Researcher: The target is the ribonuclease VapC1 from Deinococci: MNLLVDTNIIGYAYNEHSLWGVYQPLLEGHQLLVAAQTVAELRFGALVKNWGERRLRRLEVLLSRCTVVHTDDEICTAWARVRSEALIKGRPISAGDAWIAATARALEIPLVTHNRRDFEFLEGLILISRGG

The starting minibinder has 84 residues: MKLSELFAGQEERRREMAARLRANGFDDLADYLESPDGDVDEFIRRLRQVGRQETDPAGREALRQVRQSMGDAMEAAFEAAAAQ

Predicted complex (target, then binder):
Amino acid sequence: MNLLVDTNIIGYAYNEHSLWGVYQPLLEGHQLLVAAQTVAELRFGALVKNWGERRLRRLEVLLSRCTVVHTDDEICTAWARVRSEALIKGRPISAGDAWIAATARALEIPLVTHNRRDFEFLEGLILISRGG
Amino acid sequence: MKLSELFAGQEERRREMAARLRANGFDDLADYLESPDGDVDEFIRRLRQVGRQETDPAGREALRQVRQSMGDAMEAAFEAAAAQ
Repeated sequence: MNLLVDTNIIGYAYNEHSLWGVYQPLLEGHQLLVAAQTVAELRFGALVKNWGERRLRRLEVLLSRCTVVHTDDEICTAWARVRSEALIKGRPISAGDAWIAATARALEIPLVTHNRRDFEFLEGLILISRGG
Repeated sequence: MKLSELFAGQEERRREMAARLRANGFDDLADYLESPDGDVDEFIRRLRQVGRQETDPAGREALRQVRQSMGDAMEAAFEAAAAQ
């Protein structure tokens, strides 16, 4: 199946975090997609942390195992609707999380996240999560 | 992926989802969910399409619960497949 992964799931894989063992079995054998904005956030984090070329290459190898979903008119509209829904419901959502949610809604695919609470209030999302 | 493959070993969950859909007037969705040759992607598409049109609070809550059950079913099926 096509599965959208959030920024934290990629981070667990990169850092060999204990939670990666929880998520790797759920992802195995599926096409992993990542929002373009997630790629941007990961690269920004690497620059802020002054990563050398070896760390950057390792990140890019990891990202190369995912399909990057680029923004289009439908995803932009979905982003605006996600932000509006969050505002109406009194649940602030970060711009980054709104892009992730918008991408999953526009593509009609499940979102894999450890932060279920950040997304569960949004309509029209199917969440795969081992988090609370 | 077929709905029958996803719900293999989860037949009670599939029946409960269909019953919830029918109890709220979503008989066409329930029929598709229980179809022998139905696709997961097509069910997700139909579920989203009906959800966009639904204005009744009880109906919206039922659809939300079915979406949650879909996620739980996928989690269980994917974990079981990886263990083999």

Where do they meet?

Modeller: Binder helices 4 and 5 cover a mostly hydrophobic target patch that includes M1, L3, L26, P110 and the strand residues I126 and I128. Around it lie the target's charged loop residues E108, E123 and R130. All the structures and binding effects we discuss are computed, not measured.

Researcher: What does R67->K do, in binder helix 5?

Modeller: It is expected to hurt badly. R67 forms a salt bridge with target E123 and lies against G124 and I126, while the mutant has no reliable placement. Lysine keeps the charge, so arginine's reach and flat tip probably matter.

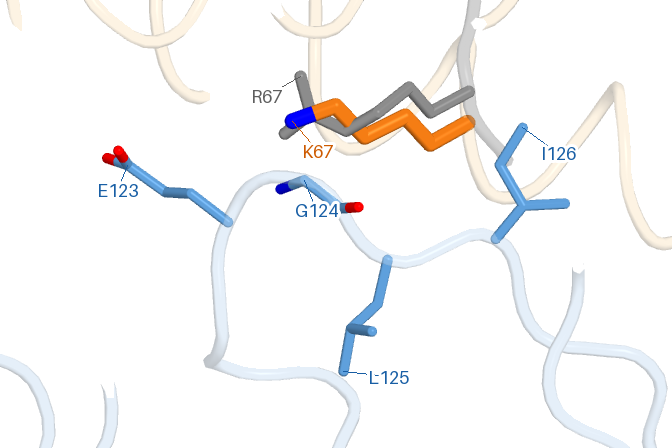
R67->K near target E123, G124 and I126, with the old side chain gray, the new one orange and target residues blue. Each close-up shows one of several predicted models, with close polar atoms joined by dashes; the text goes by what most predictions agree on, which may be fewer bonds.

Researcher: And I44->T + M74->F?

Modeller: Predicted binding is sharply reduced. I44 rests on target E108 and I126, and M74 on M1, P110 and I128. The mutant's docking is uncertain. Either polar threonine or rigid phenylalanine could disrupt that packing.

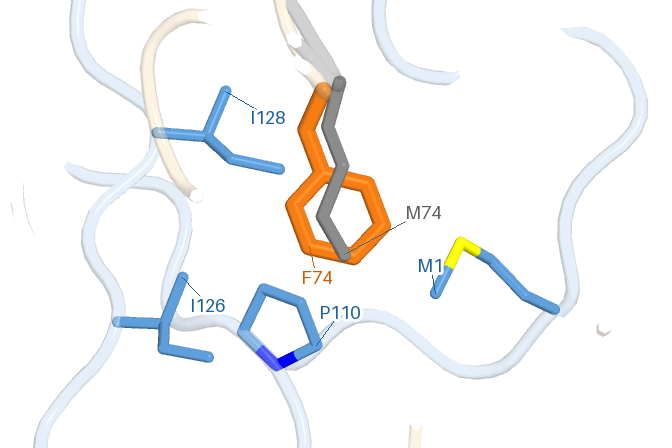
M74->F near target M1, P110, I126 and I128.

Researcher: What about D41->Q, in helix 4?

Modeller: Computed binding goes up, making this the best design so far. D41 only grazes target M1, whereas glutamine hydrogen-bonds to the L107 backbone and packs against E108. A longer, neutral side chain plausibly suits this acidic neighbour. Binder E75 also gains bonds to target R116 and S129.

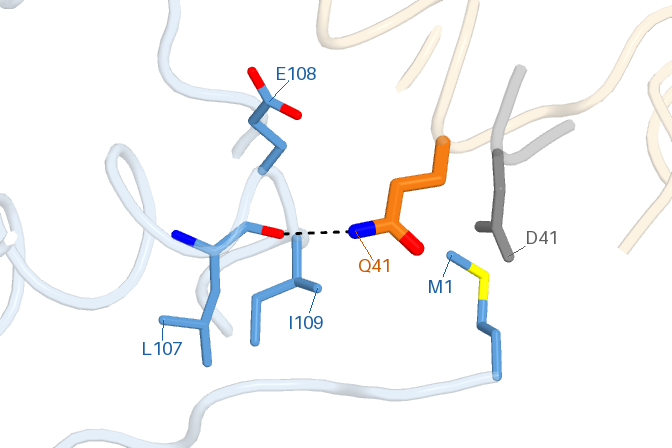
D41->Q near target M1, L107 and E108.

Researcher: With Q41 in place, how does I44->F + R48->S fare?

Modeller: Predicted binding is essentially unchanged, so neither is kept. Phenylalanine retains isoleucine's contacts and adds target I109, while serine gives up arginine's salt bridge to E108. The effects might cancel, or both might be small.

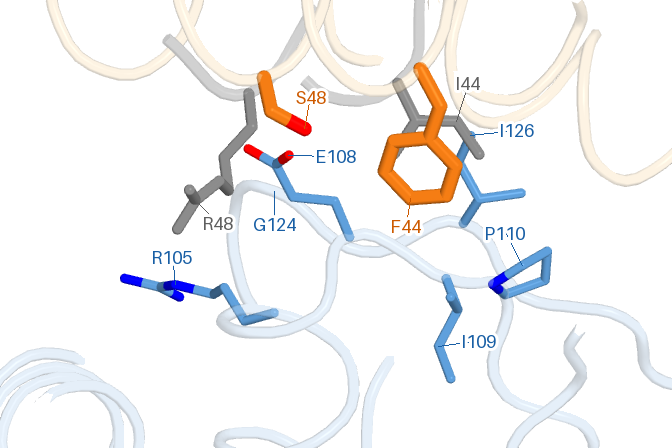
I44->F + R48->S near target E108, I109, P110 and I126.

Researcher: And R48->K + F78->A?

Modeller: That is a far poorer predicted binder, with no dependable pose. R48 pairs with target E108, and F78 nestles among M1, L3, L26, H30 and I128. Removing the ring could leave a cavity, but the paired changes prevent assigning blame.

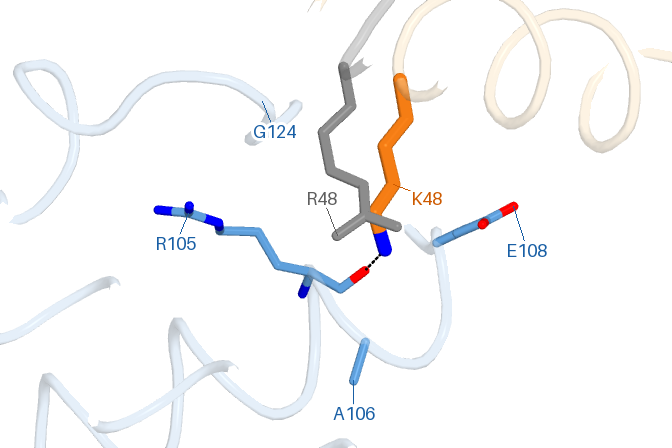
R48->K near target R105, A106 and E108.

Researcher: What happens with E79->K?

Modeller: Computed binding goes down steeply. A salt bridge with target R130 gives way to neighbouring positive charges, which presumably repel. Binder E75 also loses its bonds to target R116 and S129.

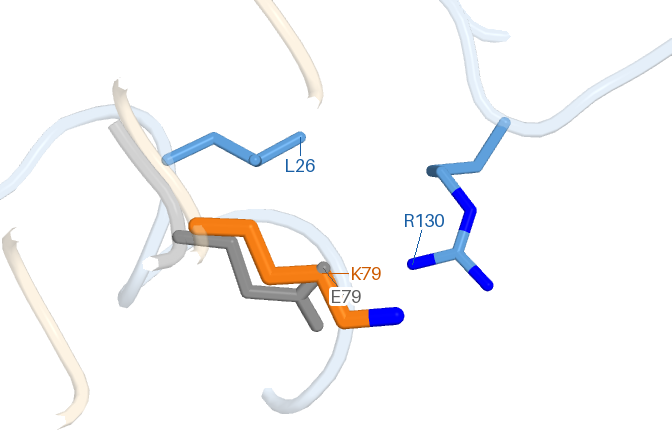
E79->K near target L26 and R130.

Researcher: And M70->E?

Modeller: This mutant is expected to be a much weaker binder. M70 sits against target I126, and with glutamate no convincing complex emerges. Burying a charge against that hydrophobic side chain is probably costly.

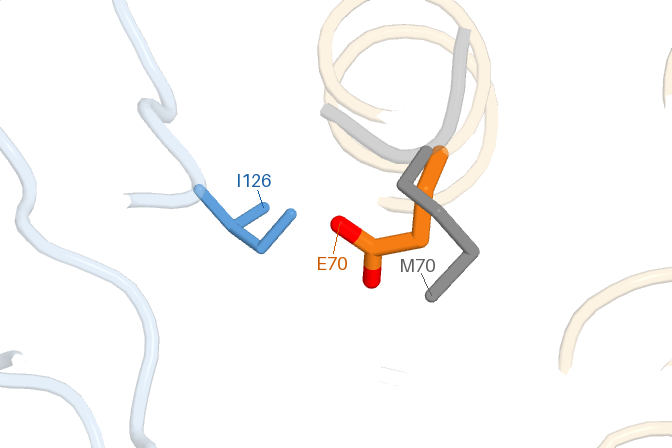
M70->E near target I126, with the mutant laid onto the earlier pose.

Researcher: What about its neighbour, G71->N?

Modeller: Predicted binding is greatly reduced. G71 just brushes the target strand from I126 to I128, and the mutant's position cannot be settled. Glycine may let the helix approach closely, leaving no room for asparagine.

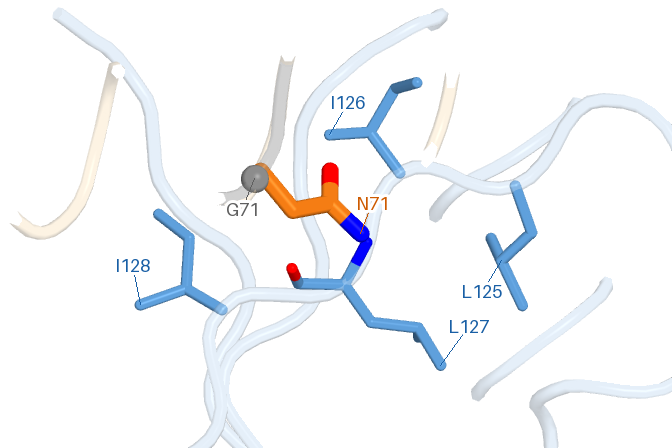
G71->N near target I126, L127 and I128, with the mutant overlaid on the earlier pose.

Researcher: Back in helix 4, what does R45->H do?

Modeller: It is expected to help, and is carried forward. Arginine merely leans on target E108, while histidine also hydrogen-bonds to it. The compact ring seems better placed for that, although binder Q41 loses its contacts with target L107 and E108.

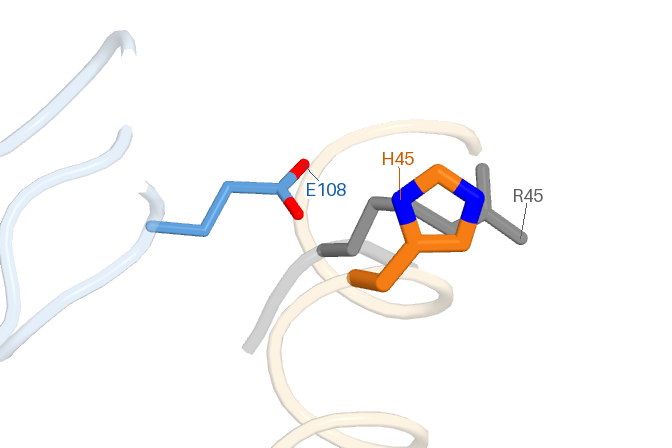
R45->H beside target E108.

Researcher: How does E75->V fare?

Modeller: It is a poorer predicted binder. E75 forms salt bridges with target R116 and R130 and a hydrogen bond to the S129 backbone. Valine can make none of these and only skims I126 and L127. The binder shifts, and its H45 leaves target E108, which may add to the cost.

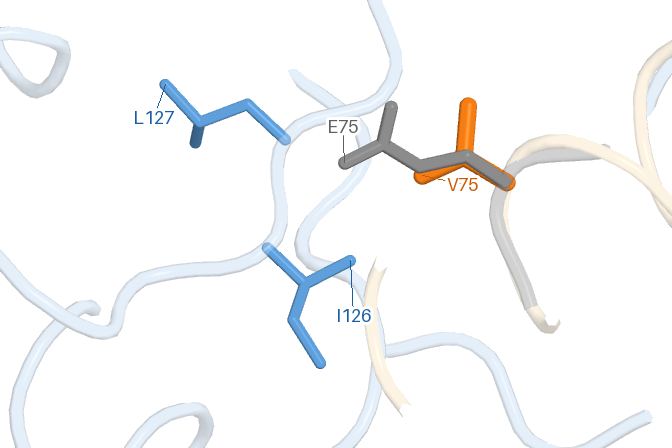
E75->V near target I126 and L127, with the old binder laid onto the new pose.

Researcher: And R60->K?

Modeller: Predicted binding is about the same, so R60 stays. Both side chains form a salt bridge with target E123, suggesting that a positive charge suffices here.

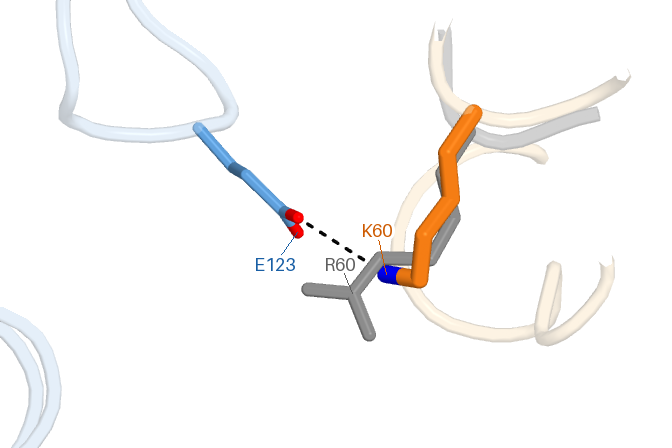
R60->K beside target E123.

Researcher: What about A82->K, near the binder's end?

Modeller: Computed binding goes down. Alanine and lysine both rest on target P25, so the contacts don't explain the drop.

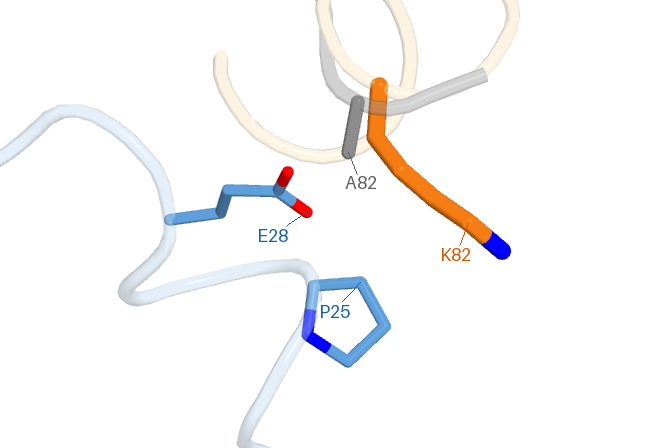
A82->K near target P25 and E28.

Researcher: And I44->K?

Modeller: It is expected to hurt severely. Isoleucine packs between target E108 and I126, while the mutant finds no trustworthy pose. Despite the nearby acid, this spot appears to need a hydrophobic side chain.

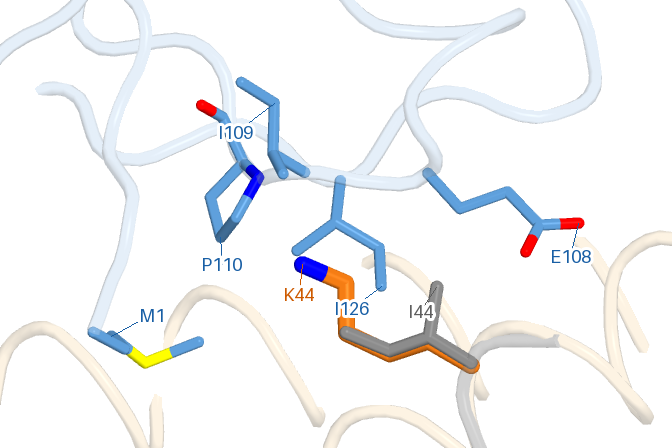
I44->K near target E108, P110 and I126, with the mutant superimposed on the earlier pose.

Researcher: What does E79->Q do?

Modeller: Predicted binding holds roughly steady, and E79 stays. Glutamine loses the salt bridge and only lightly touches target R130, while binder D72 picks up target R116. The bridge seems dispensable, so lysine's penalty here more likely reflects repulsion.

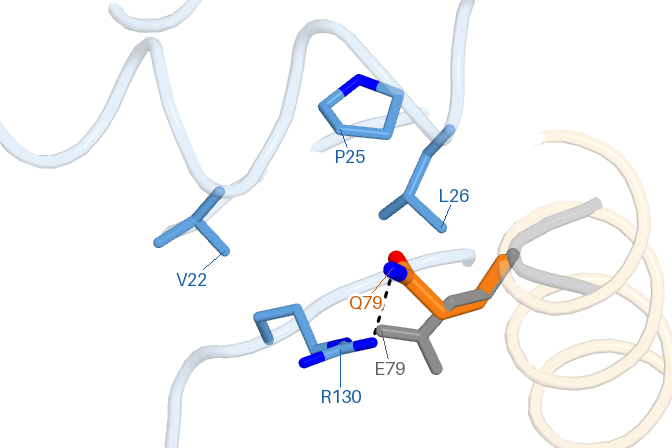
E79->Q near target P25, L26 and R130.

Researcher: And R48->A?

Modeller: Predicted binding is improved, giving a new best design so far. Alanine still packs against target E108, and binder R52 takes over the salt bridge. Shortening residue 48 may make room for R52, one helical turn along.

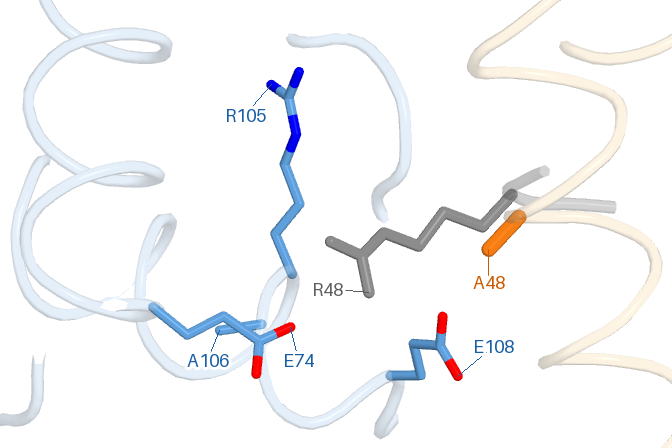
R48->A near target R105, A106 and E108.

Researcher: How about R64->K + E75->V?

Modeller: This is expected to be a stronger binder, and both changes are kept. R64 has no lasting target contact, and lysine only brushes E120. Valine loses glutamate's salt bridge to R130 but keeps packing on it and I128, while binder E79 takes over the contact with target L26.

E75->V alone is unfavourable in the earlier design, where glutamate also bonds to target R116 and S129. Those bonds are already absent here, so there may be less to lose, but neither change can be credited separately.

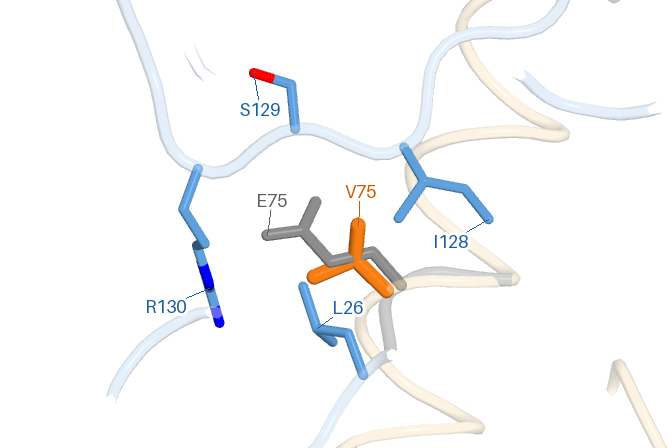
E75->V near target L26, I128 and R130.

Researcher: What happens with F78->I?

Modeller: Computed binding goes down sharply. Isoleucine keeps target L26 but loses M1, L3, H30 and I128, and binder A82 comes away from target P25. Hydrophobicity alone seems insufficient: the pocket appears to need the ring's size and shape.

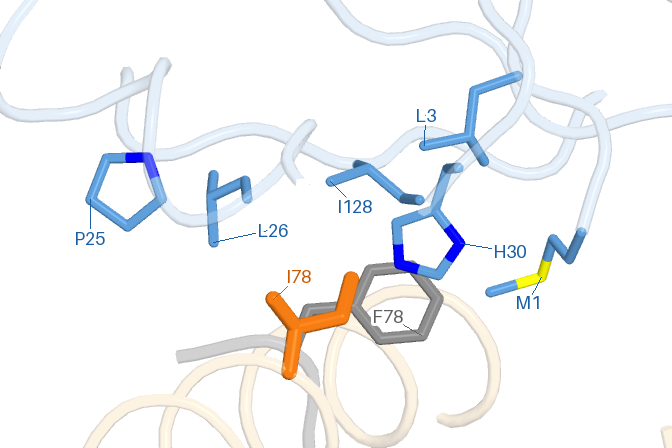
F78->I among target M1, L3, L26, H30 and I128.

Researcher: And H45->R?

Modeller: Predicted binding is reduced, so H45 stays. Arginine still touches target E108 but loses the hydrogen bond, and binder I44 and A48 lose their packing on E108. As with the opposite change, geometry seems to outweigh charge.

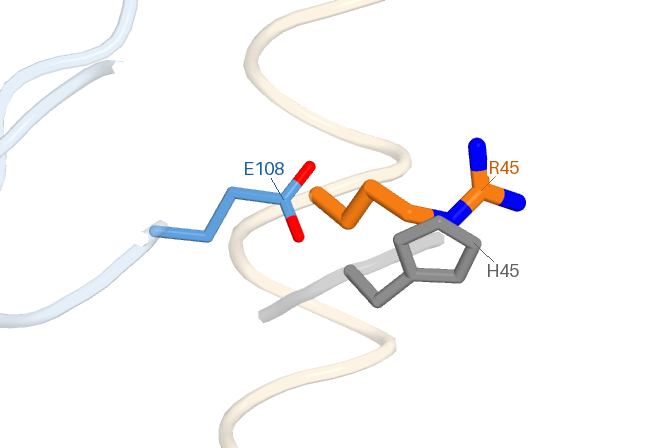
H45->R beside target E108.

Researcher: Which design comes out best overall?

Modeller: The one with D41->Q + R45->H + R48->A + R64->K + E75->V. It is a far better predicted binder than the start, with a confidently modelled interface: MKLSELFAGQEERRREMAARLRANGFDDLADYLESPDGDVQEFIHRLAQVGRQETDPAGREALKQVRQSMGDAMVAAFEAAAAQ

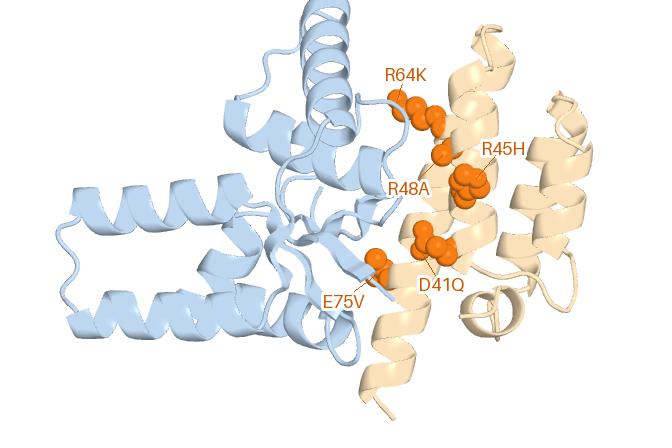
The final complex, with the target pale blue, the binder pale orange and side chains that differ from the start as orange spheres.

Researcher: What does this target want from a binder?

Modeller: The predictions favor a closely fitted hydrophobic centre. Binder F78 fills the pocket around target L3, L26 and I128, I44 and M70 cover I126, and G71 leaves room for the strand. M74 packs alongside them, though its role is never isolated.

Around target E108, they favor polar Q41, which finally bonds to that residue's backbone, hydrogen-bonding H45 and a small A48, with R52 supplying the charge. Target E123 suits arginine at binder position 67 and either arginine or lysine at 60. Near target R130, position 79 accepts glutamate or glutamine, while valine at 75 is favored only in the later design, together with K64.

They argue against lysine at binder positions 44, 67, 79 or 82, glutamate at 70, asparagine at 71 and a smaller side chain at 78.